A nanobody against a DUF3572 domain-containing protein from Hyphomicrobiales

Target sequence: MIRQTQEQADPEMVAITALAFIAADPERLERFLLLTGTQPETIRLGARQPGFLSGVMQQVVGWEPWLLEFAAYAEMAPADVVRAADRLAAET

Starting nanobody, numbered sequentially along the chain: QVQLVESGGGSVQAGGSLRLSCAASGYTYSVAVMGWFRQAPGKEREGVAALLILFDLTYYADSVKGRFTVSLDNAKNTVYLQMNSLKPEDTALYYCAAAERFTVYRLDEKQFQYWGQGTQVTVSA

Predicted complex (target, then binder):
């Protein structure tokens, strides 16, 4: 695991990683599509859109089971995931 | 479980072009990210480019942006690095790398699990 002191994780990369985490599991993907109204065919384009990516992070940080599972998937502390979400929201 | 073999290195004059290839074999379906790294003599290895396969997203170091292009041929399990407008400072040993999960620390070599042996690129003034 890379230490926080080397560099901060790029919030956009964290969000893209979170989208991959959701897309890899049919139940997570179905929940995401339902809750956000996102059409499946637009997900790849969404990975290039900071506003969409901020929405992805909102879904992850807004539900503790996803936050903890994603933090483990990404090898990040949950607090660092939340900070990345906050930064991405501020930059969008 | 994933083996990577680079090819396509060589010598070229400044302003020239080269295309590097990285052939992947083994459990390639587990690979989420392909990356290119380089190490010049006396310097630390640095990230050059990455391809996030699922979303077909590419990332480049600022020093190569606009000059280098990464692409994937799924039928051949081969990633390419097209290097145009080469400069003497691009001279380095170029490595292909692969990661099984998306890297949250863009172009950080510690996030990559599989590495090739490297191919030398030399750019003459």
């Amino acid at each position: 695991m890379i230490r926080q002191t080397q560099e901060q994780a790029d919030p956009e990369m964290v969000a893209i990683t979170a989208l991959a985490f959701i897309a890899a599991d049919p139940e997570r993907l179905e929940r995401f599509l339902l809750l956000t109204g996102t059409q499946p065919e637009t997900i790849r384009l969404g990975a290039r859109q900071p506003g969409f990516l901020s929405g992805v992070m909102q879904q992850v940080v807004g539900w503790e089971p996803w936050l903890l599972e994603f933090a483990a998937y990404a090898e990040m502390a949950p607090a660092d995931v939340v900070r990345a979400a906050d930064r991405l929201a501020a930059e969008t | 479980q994933v083996q990577l073999v680079e090819s396509g290195g060589g010598s070229v004059q400044a302003g020239g072009s080269l295309r590097l290839s990285c052939a992947a074999s083994g459990y390639t379906y587990s690979v989420a990210v392909m990356g290119w790294f380089r190490q010049a003599p006396g310097k630390e290895r640095e990230g050059v480019a990455a391809l996030l396969i699922l979303f077909d997203l590419t990332y480049y170091a600022d020093s190569v942006k606009g000059r280098f292009t990464v692409s994937l041929d799924n039928a051949k399990n081969t990633v390419y690095l097209q290097m145009n407008s080469l400069k003497p400072e691009d001279t380095a040993l170029y490595y292909c790398a692969a990661a099984e999960r998306f890297t949250v620390y863009r172009l950080d070599e510690k996030q990559f699990q599989y590495w090739g042996q490297g191919t030398q690129v030399t750019v003459s003034a």

All structures here were computed rather than measured, so every effect on binding is a prediction.

1. The first variant swapped Leu57 to Phe in the binder's CDR2 loop, and predicted binding deteriorated relative to the starting design. The leucine had rested against the target's Ile16 and Arg48. With phenylalanine, the complex could not be modelled reliably, leaving no new contacts to inspect. A rigid ring may have fitted this space less well than a branched aliphatic chain. The starting design remained the incumbent, the best design so far.

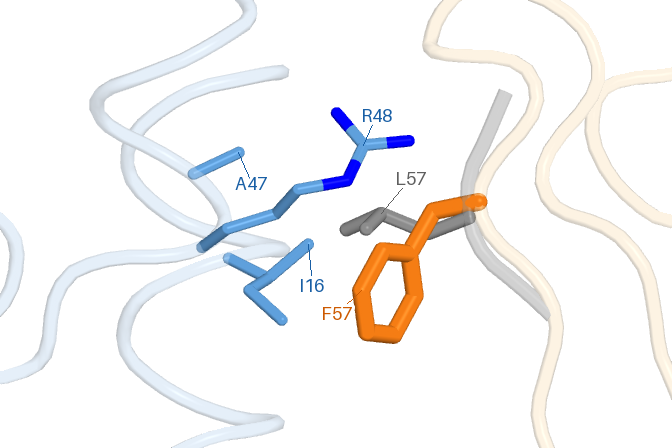
Leu57 to Phe is overlaid on the earlier pose near Ile16, Ala47 and Arg48, with the old side chain gray, the new one orange and target residues blue. Each close-up shows one of several predicted models, with close polar atoms joined by dashes; the description keeps to bonds found in a majority of the models.

2. Consider the binder's Phe55 to Gln, also in CDR2, which was predicted to weaken binding greatly. The ring had lain on a hydrophobic patch formed by the target's Ile16, Leu19, Ala20 and Ala47, while its backbone hydrogen-bonded to Arg48. The variant had no dependable placement. A polar amide probably made a poor cover for that greasy surface, and the swap was dropped.

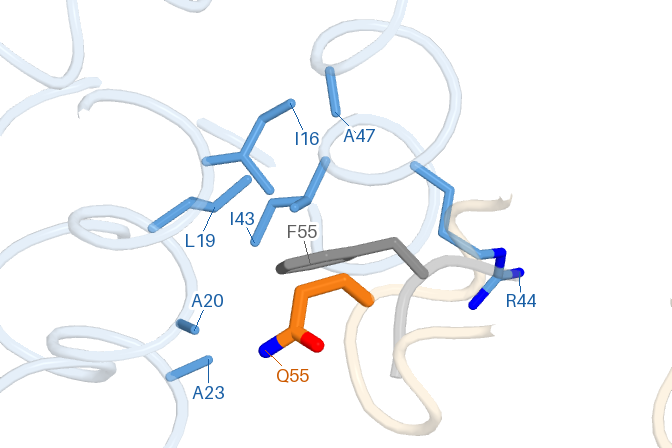
Phe55 to Gln is shown among the target's Ile16, Leu19, Ala20 and Ala47.

3. With Phe55 to Lys applied instead, expected binding was reduced, and again the binder's position was uncertain. Lysine has a hydrocarbon stem, but it lacks a broad flat face and ends in a charge that is costly to bury. As with glutamine, the likely problem was poor coverage of the hydrophobic patch. The incumbent kept its phenylalanine.

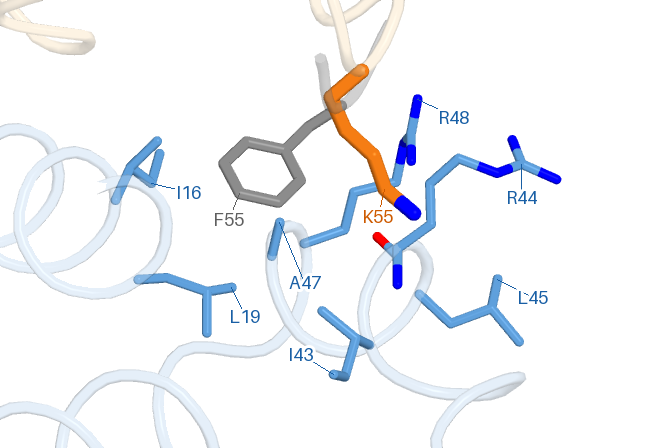
Phe55 to Lys is overlaid on the earlier pose near the target's Ile16, Leu19, Ala47 and Arg48.

4. Next came Tyr59 to Arg in the binder's CDR2, and modelled binding fell far below the incumbent's. The tyrosine had leaned on the target's Met13, whereas the variant yielded no trustworthy complex. Methionine's sulfur and methylene groups sit well against aromatic rings, a pairing that a flexible, charged arginine probably could not reproduce. Tyr59 stayed.

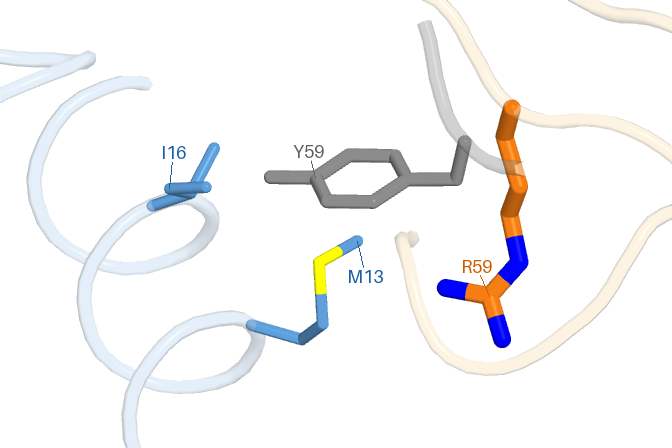
Tyr59 to Arg is shown beside the target's Met13 and Ile16.

5. Take the binder's Leu52 to Phe in CDR2 together with Arg106 to Tyr in CDR3, a pair that worsened predicted binding. Phe52 kept the leucine's contact with the target's Met13 and also reached Ile16. Tyr106 still touched Met13 but lacked the arginine's salt bridge to the target's Asp10. Nearby, the binder's Val104 lost the target's Met76, and its Tyr105 traded Ala9 for Gln6. The larger rings may have nudged CDR3 out of place, but neither swap could be blamed individually, and both were discarded.

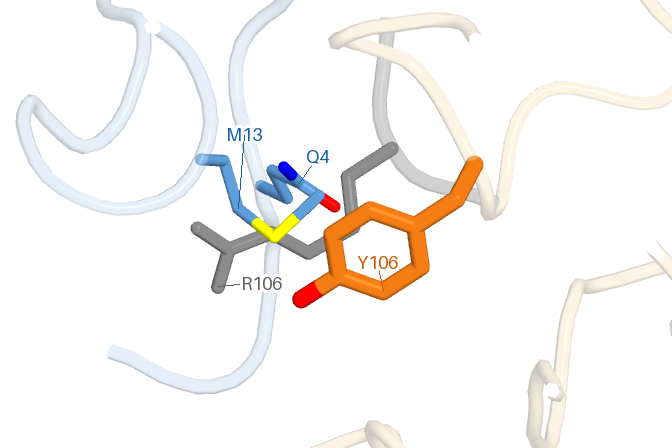
Arg106 to Tyr is shown near the target's Gln4 and Met13, with the old binder overlaid on the new pose.

6. With Leu54 to Phe and Phe55 to Asp both applied in the binder's CDR2, computed binding was reduced. Leu54 had made no consistent contact with the target, while Phe55 had covered the hydrophobic patch. No reliable arrangement emerged for the variant. A short, charged aspartate on that patch was the likelier culprit, given the glutamine and lysine results, although a contribution from position 54 could not be excluded. Neither swap was kept.

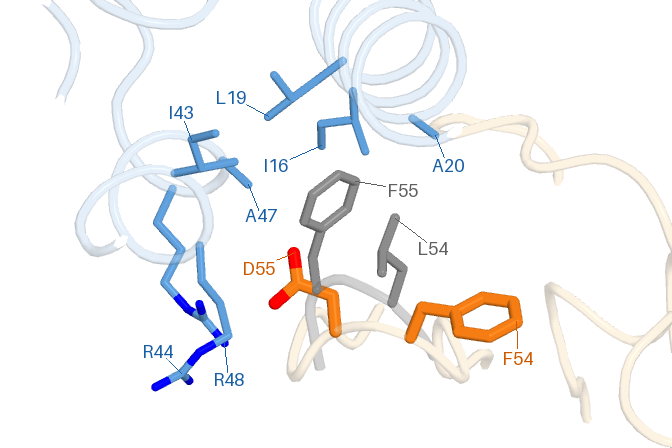
Leu54 to Phe and Phe55 to Asp are overlaid on the earlier pose near the target's Ile16, Leu19, Ala20, Ala47 and Arg48.

7. The next variant changed the binder's Asp56 to Trp in CDR2, and predicted binding deteriorated sharply. Asp56 had hydrogen-bonded to the target's Arg48 through its backbone, which tryptophan could in principle also do, so the old contact did not explain the result. The variant could not be placed with any certainty. Perhaps the bulky indole disturbed the loop beside Phe55. The incumbent stood.

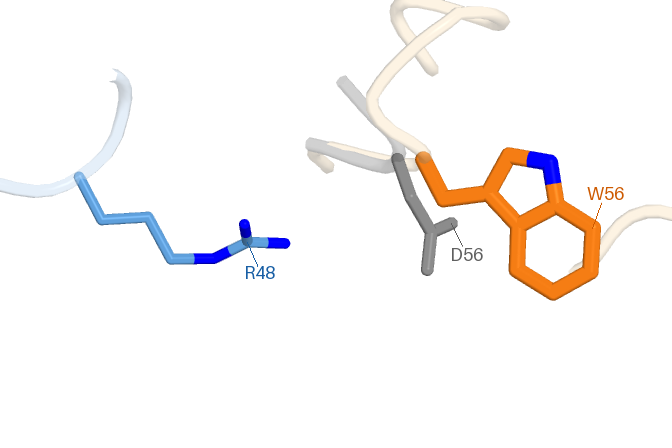
Asp56 to Trp is overlaid on the earlier pose beside the target's Arg48.

8. Consider Asp56 to Glu with Tyr59 to Ser, both in the binder's CDR2, which were predicted to weaken binding severely. Glutamate preserved the charge at the position bonded to the target's Arg48, whereas serine removed the ring that had met Met13. The modelled complex was too uncertain to read. Losing that ring would fit the earlier arginine result at position 59, but the effects were not separated. Both swaps were set aside.

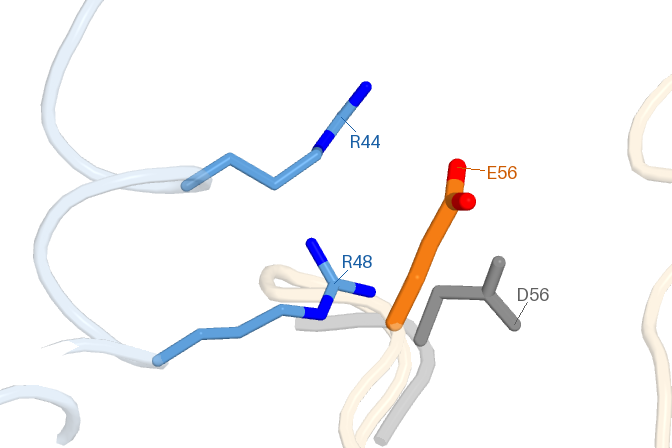
Asp56 to Glu is shown near the target's Arg44 and Arg48.

9. With Arg106 to Pro applied in the binder's CDR3, expected binding was enhanced. Proline kept the contact with the target's Met13 and gave up the salt bridge to Asp10, so that bridge was evidently dispensable and its loss alone was an unlikely explanation for variant 5. No new contact accounted for the gain. Proline restricts the backbone and may have helped hold the loop in a suitable shape. This variant became the incumbent.

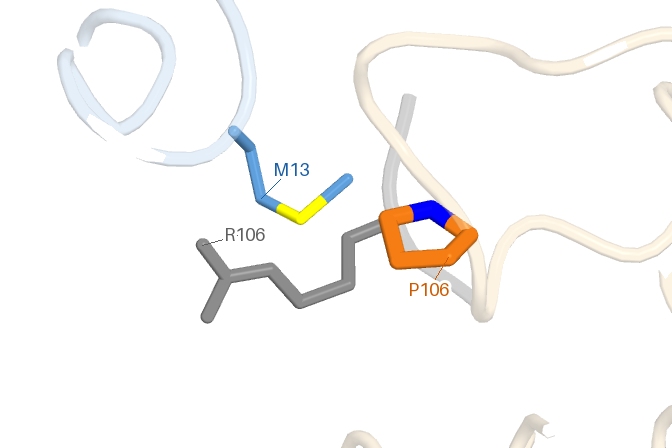
Arg106 to Pro is shown beside the target's Met13, with the old binder overlaid on the new pose.

10. Next was the binder's Leu52 to Glu, and predicted binding stayed about level with the new incumbent's. In that design the leucine only grazed the target's Met13 and Ile16. Glutamate made no lasting contact, while the binder's Phe102 picked up Met13. Position 52 seemed peripheral enough to accept a charge, but the swap offered no advantage and was not retained.

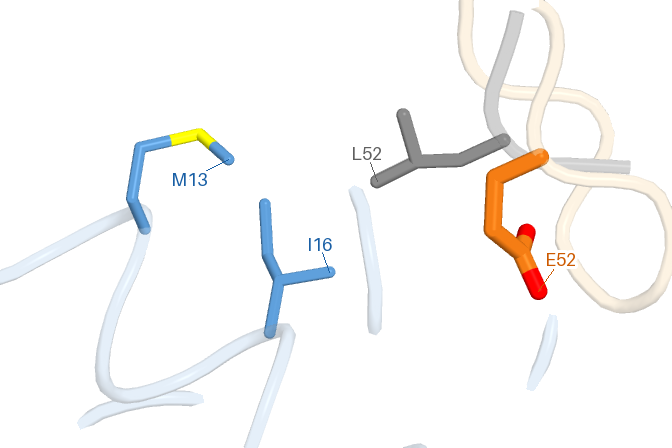
Leu52 to Glu is shown near the target's Met13 and Ile16.

11. Take the binder's Phe55 to Ile in CDR2 with Val104 to Met in CDR3, which greatly worsened modelled binding. Phe55 had covered its usual patch, and Val104 had nestled against the target's Ala9, Val14 and Thr17. The variant found no convincing position. Both replacements were hydrophobic, so shape probably mattered: isoleucine may have covered too little, or the longer methionine may have crowded its site. The pair was rejected.

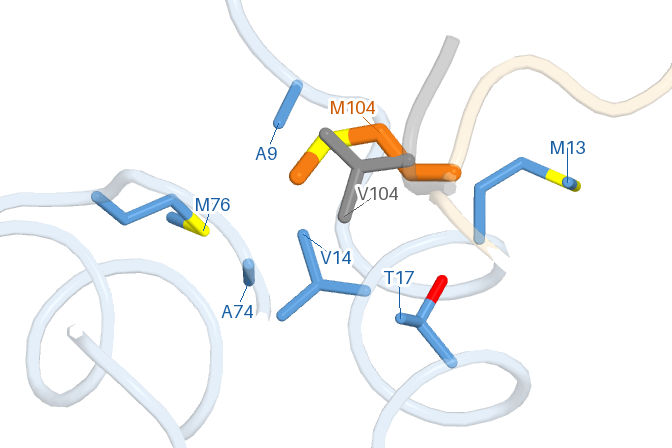
Val104 to Met is shown among the target's Ala9, Met13, Val14, Thr17 and Met76.

12. With the binder's Ile53 to Pro in CDR2 and Arg101 to Lys in CDR3 applied, expected binding was maintained. Ile53 had only brushed the target's Arg44, and proline had no persistent contact. Lys101 reproduced the arginine's packing against the target's Tyr73 and its hydrogen bond to that residue's backbone. One long, basic side chain apparently stood in for another. The incumbent was unchanged.

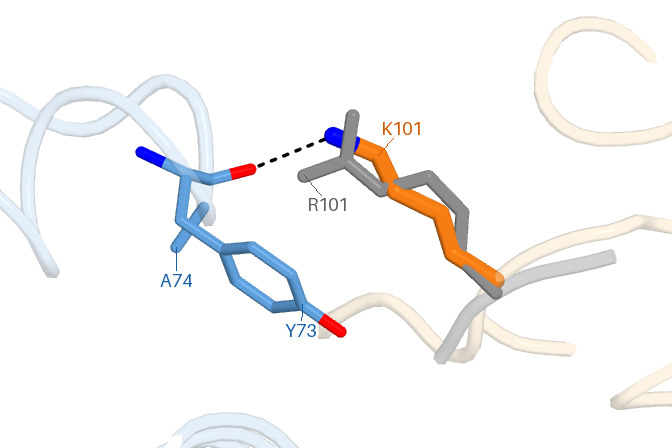
Arg101 to Lys is shown beside the target's Tyr73 and Ala74.

13. The following variant swapped the binder's Leu57 to Ile, and predicted binding was essentially unchanged. Both side chains lay against the target's Ile16, Ala47 and Arg48, and the binder's Leu52 now settled onto Met13. Set beside the phenylalanine result, this suggested that the site suited a medium-sized aliphatic residue with either branching pattern. The incumbent kept leucine.

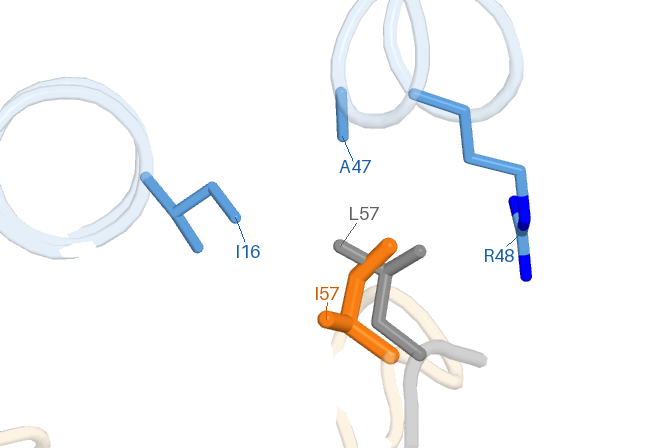
Leu57 to Ile is shown against the target's Ile16, Ala47 and Arg48.

14. Consider the binder's Phe102 to Val in CDR3, which was predicted to improve binding greatly. Phenylalanine had touched the target's Ile16, Thr17 and Ala20. Valine gave up Ile16, kept Thr17 and Ala20, and gained a hydrogen bond from its backbone to the target's Tyr73. The smaller side chain probably let the loop sit closer, so that its main chain could take part. This variant became the incumbent, carrying Val102 and Pro106.

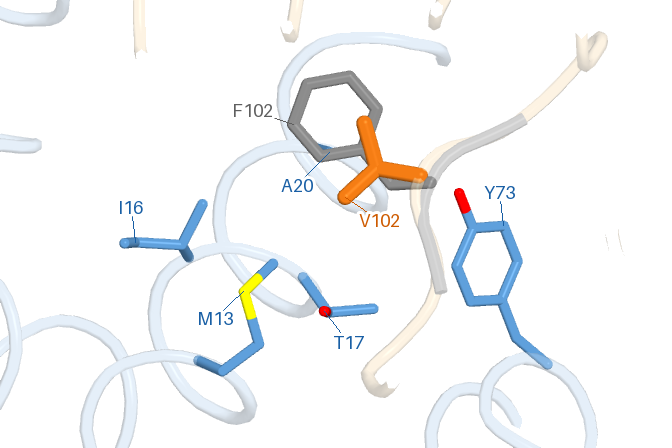
Phe102 to Val is shown with the target's Ile16, Thr17, Ala20 and Tyr73.

15. With Arg101 to Ile and Thr103 to Ile applied in the binder's CDR3, computed binding was much reduced. Arg101 had packed against the target's Tyr73 and hydrogen-bonded to its backbone, but Ile101 scarcely reached it. Thr103 had made a backbone hydrogen bond to the target's Thr17, while Ile103 only skimmed Met13 and Thr17. The loop seemed to have lost its close fit, though either swap could have been responsible. Both were dropped.

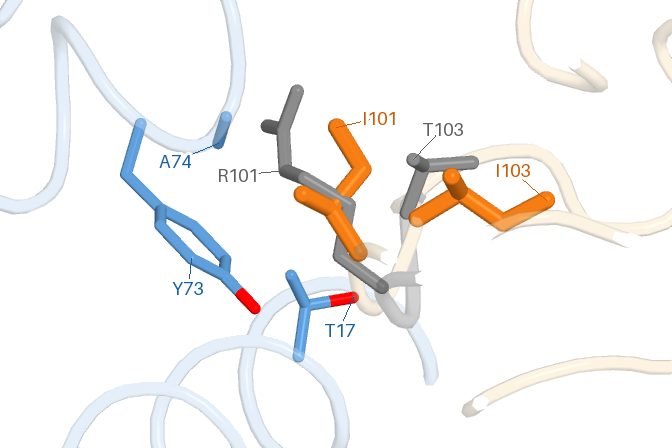
Arg101 to Ile and Thr103 to Ile are shown near the target's Thr17, Tyr73 and Ala74.

16. Next came Thr103 to Pro with Gln111 to Lys, both in the binder's CDR3, and predicted binding improved. Pro103 preserved the backbone hydrogen bond to the target's Thr17, presumably through its carbonyl, since proline has no amide hydrogen. Gln111 had hardly met the target's Glu75, whereas Lys111 lay against it and formed a salt bridge. The binder's Tyr105 gained a hydrogen bond to the backbone of the target's Ala9, while Arg101 lost its bond to Tyr73 and Val104 lost contact with Val14. A stiffer loop, the new charge pair or both could have helped. Both swaps entered the incumbent.

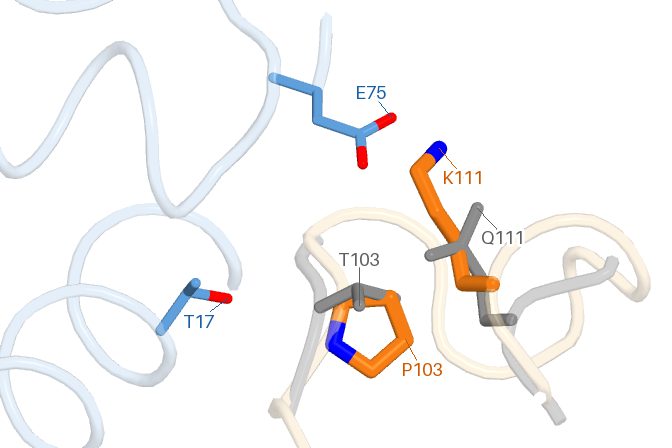
Thr103 to Pro and Gln111 to Lys are shown with the target's Thr17 and Glu75.

17. Take the binder's Asp56 to Arg, which left predicted binding about where it was. The backbone hydrogen bond to the target's Arg48 survived, although the new positive charge sat near the target's Arg44. Tolerating this reversal suggested that the backbone mattered more here than the charge, and that tryptophan's earlier trouble lay in its rigid bulk. The swap was not carried forward.

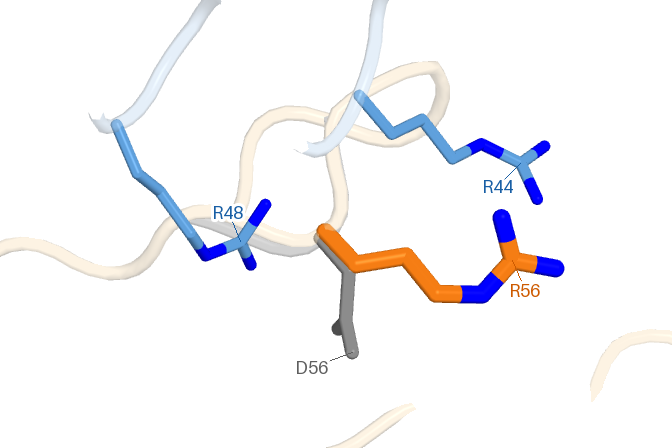
Asp56 to Arg is shown near the target's Arg44 and Arg48.

The best design overall was variant 16, which combined Phe102 to Val, Thr103 to Pro, Arg106 to Pro and Gln111 to Lys, all in CDR3. It had a confidently modelled interface and was predicted to bind far better than the starting design.

Final sequence: QVQLVESGGGSVQAGGSLRLSCAASGYTYSVAVMGWFRQAPGKEREGVAALLILFDLTYYADSVKGRFTVSLDNAKNTVYLQMNSLKPEDTALYYCAAAERVPVYPLDEKKFQYWGQGTQVTVSA

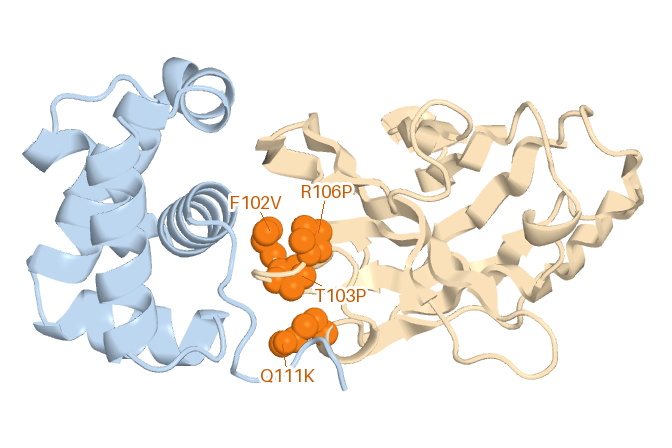
The whole final complex is shown with the target pale blue, the binder pale orange and the side chains that differ from the start as orange spheres.

In CDR2, the predictions favored keeping the hydrophobic side chains that already met the target. That meant Phe55 on the target's Ile16, Leu19, Ala20 and Ala47, leucine or isoleucine at binder position 57 against Ile16 and Arg48, and Tyr59 on Met13. Position 56 contributed a backbone bond to Arg48 and accepted either charge, while positions 52 and 53 appeared peripheral. The changes to avoid were polar or charged residues at 55, tryptophan at 56, phenylalanine at 57 and loss of the ring at 59.

In CDR3, the predictions favored a compact loop lying close to the target. The clearest gain came from a small hydrophobic residue, Val102, on the target's Thr17 and Ala20, with its backbone bonded to Tyr73. Proline suited position 106 on Met13, with no need for a salt bridge to Asp10, and Pro103 at Thr17 was favored jointly with a positive Lys111 opposite Glu75. Completing the interface were a long basic residue at 101 against the target's Tyr73, Val104 on Thr17 and Met76, and Tyr105 bonded to the backbone of Glu7 and Ala9. Isoleucines at 101 and 103 together were disfavored, as was the original ring at 102, where a smaller side chain served the modelled fit much better.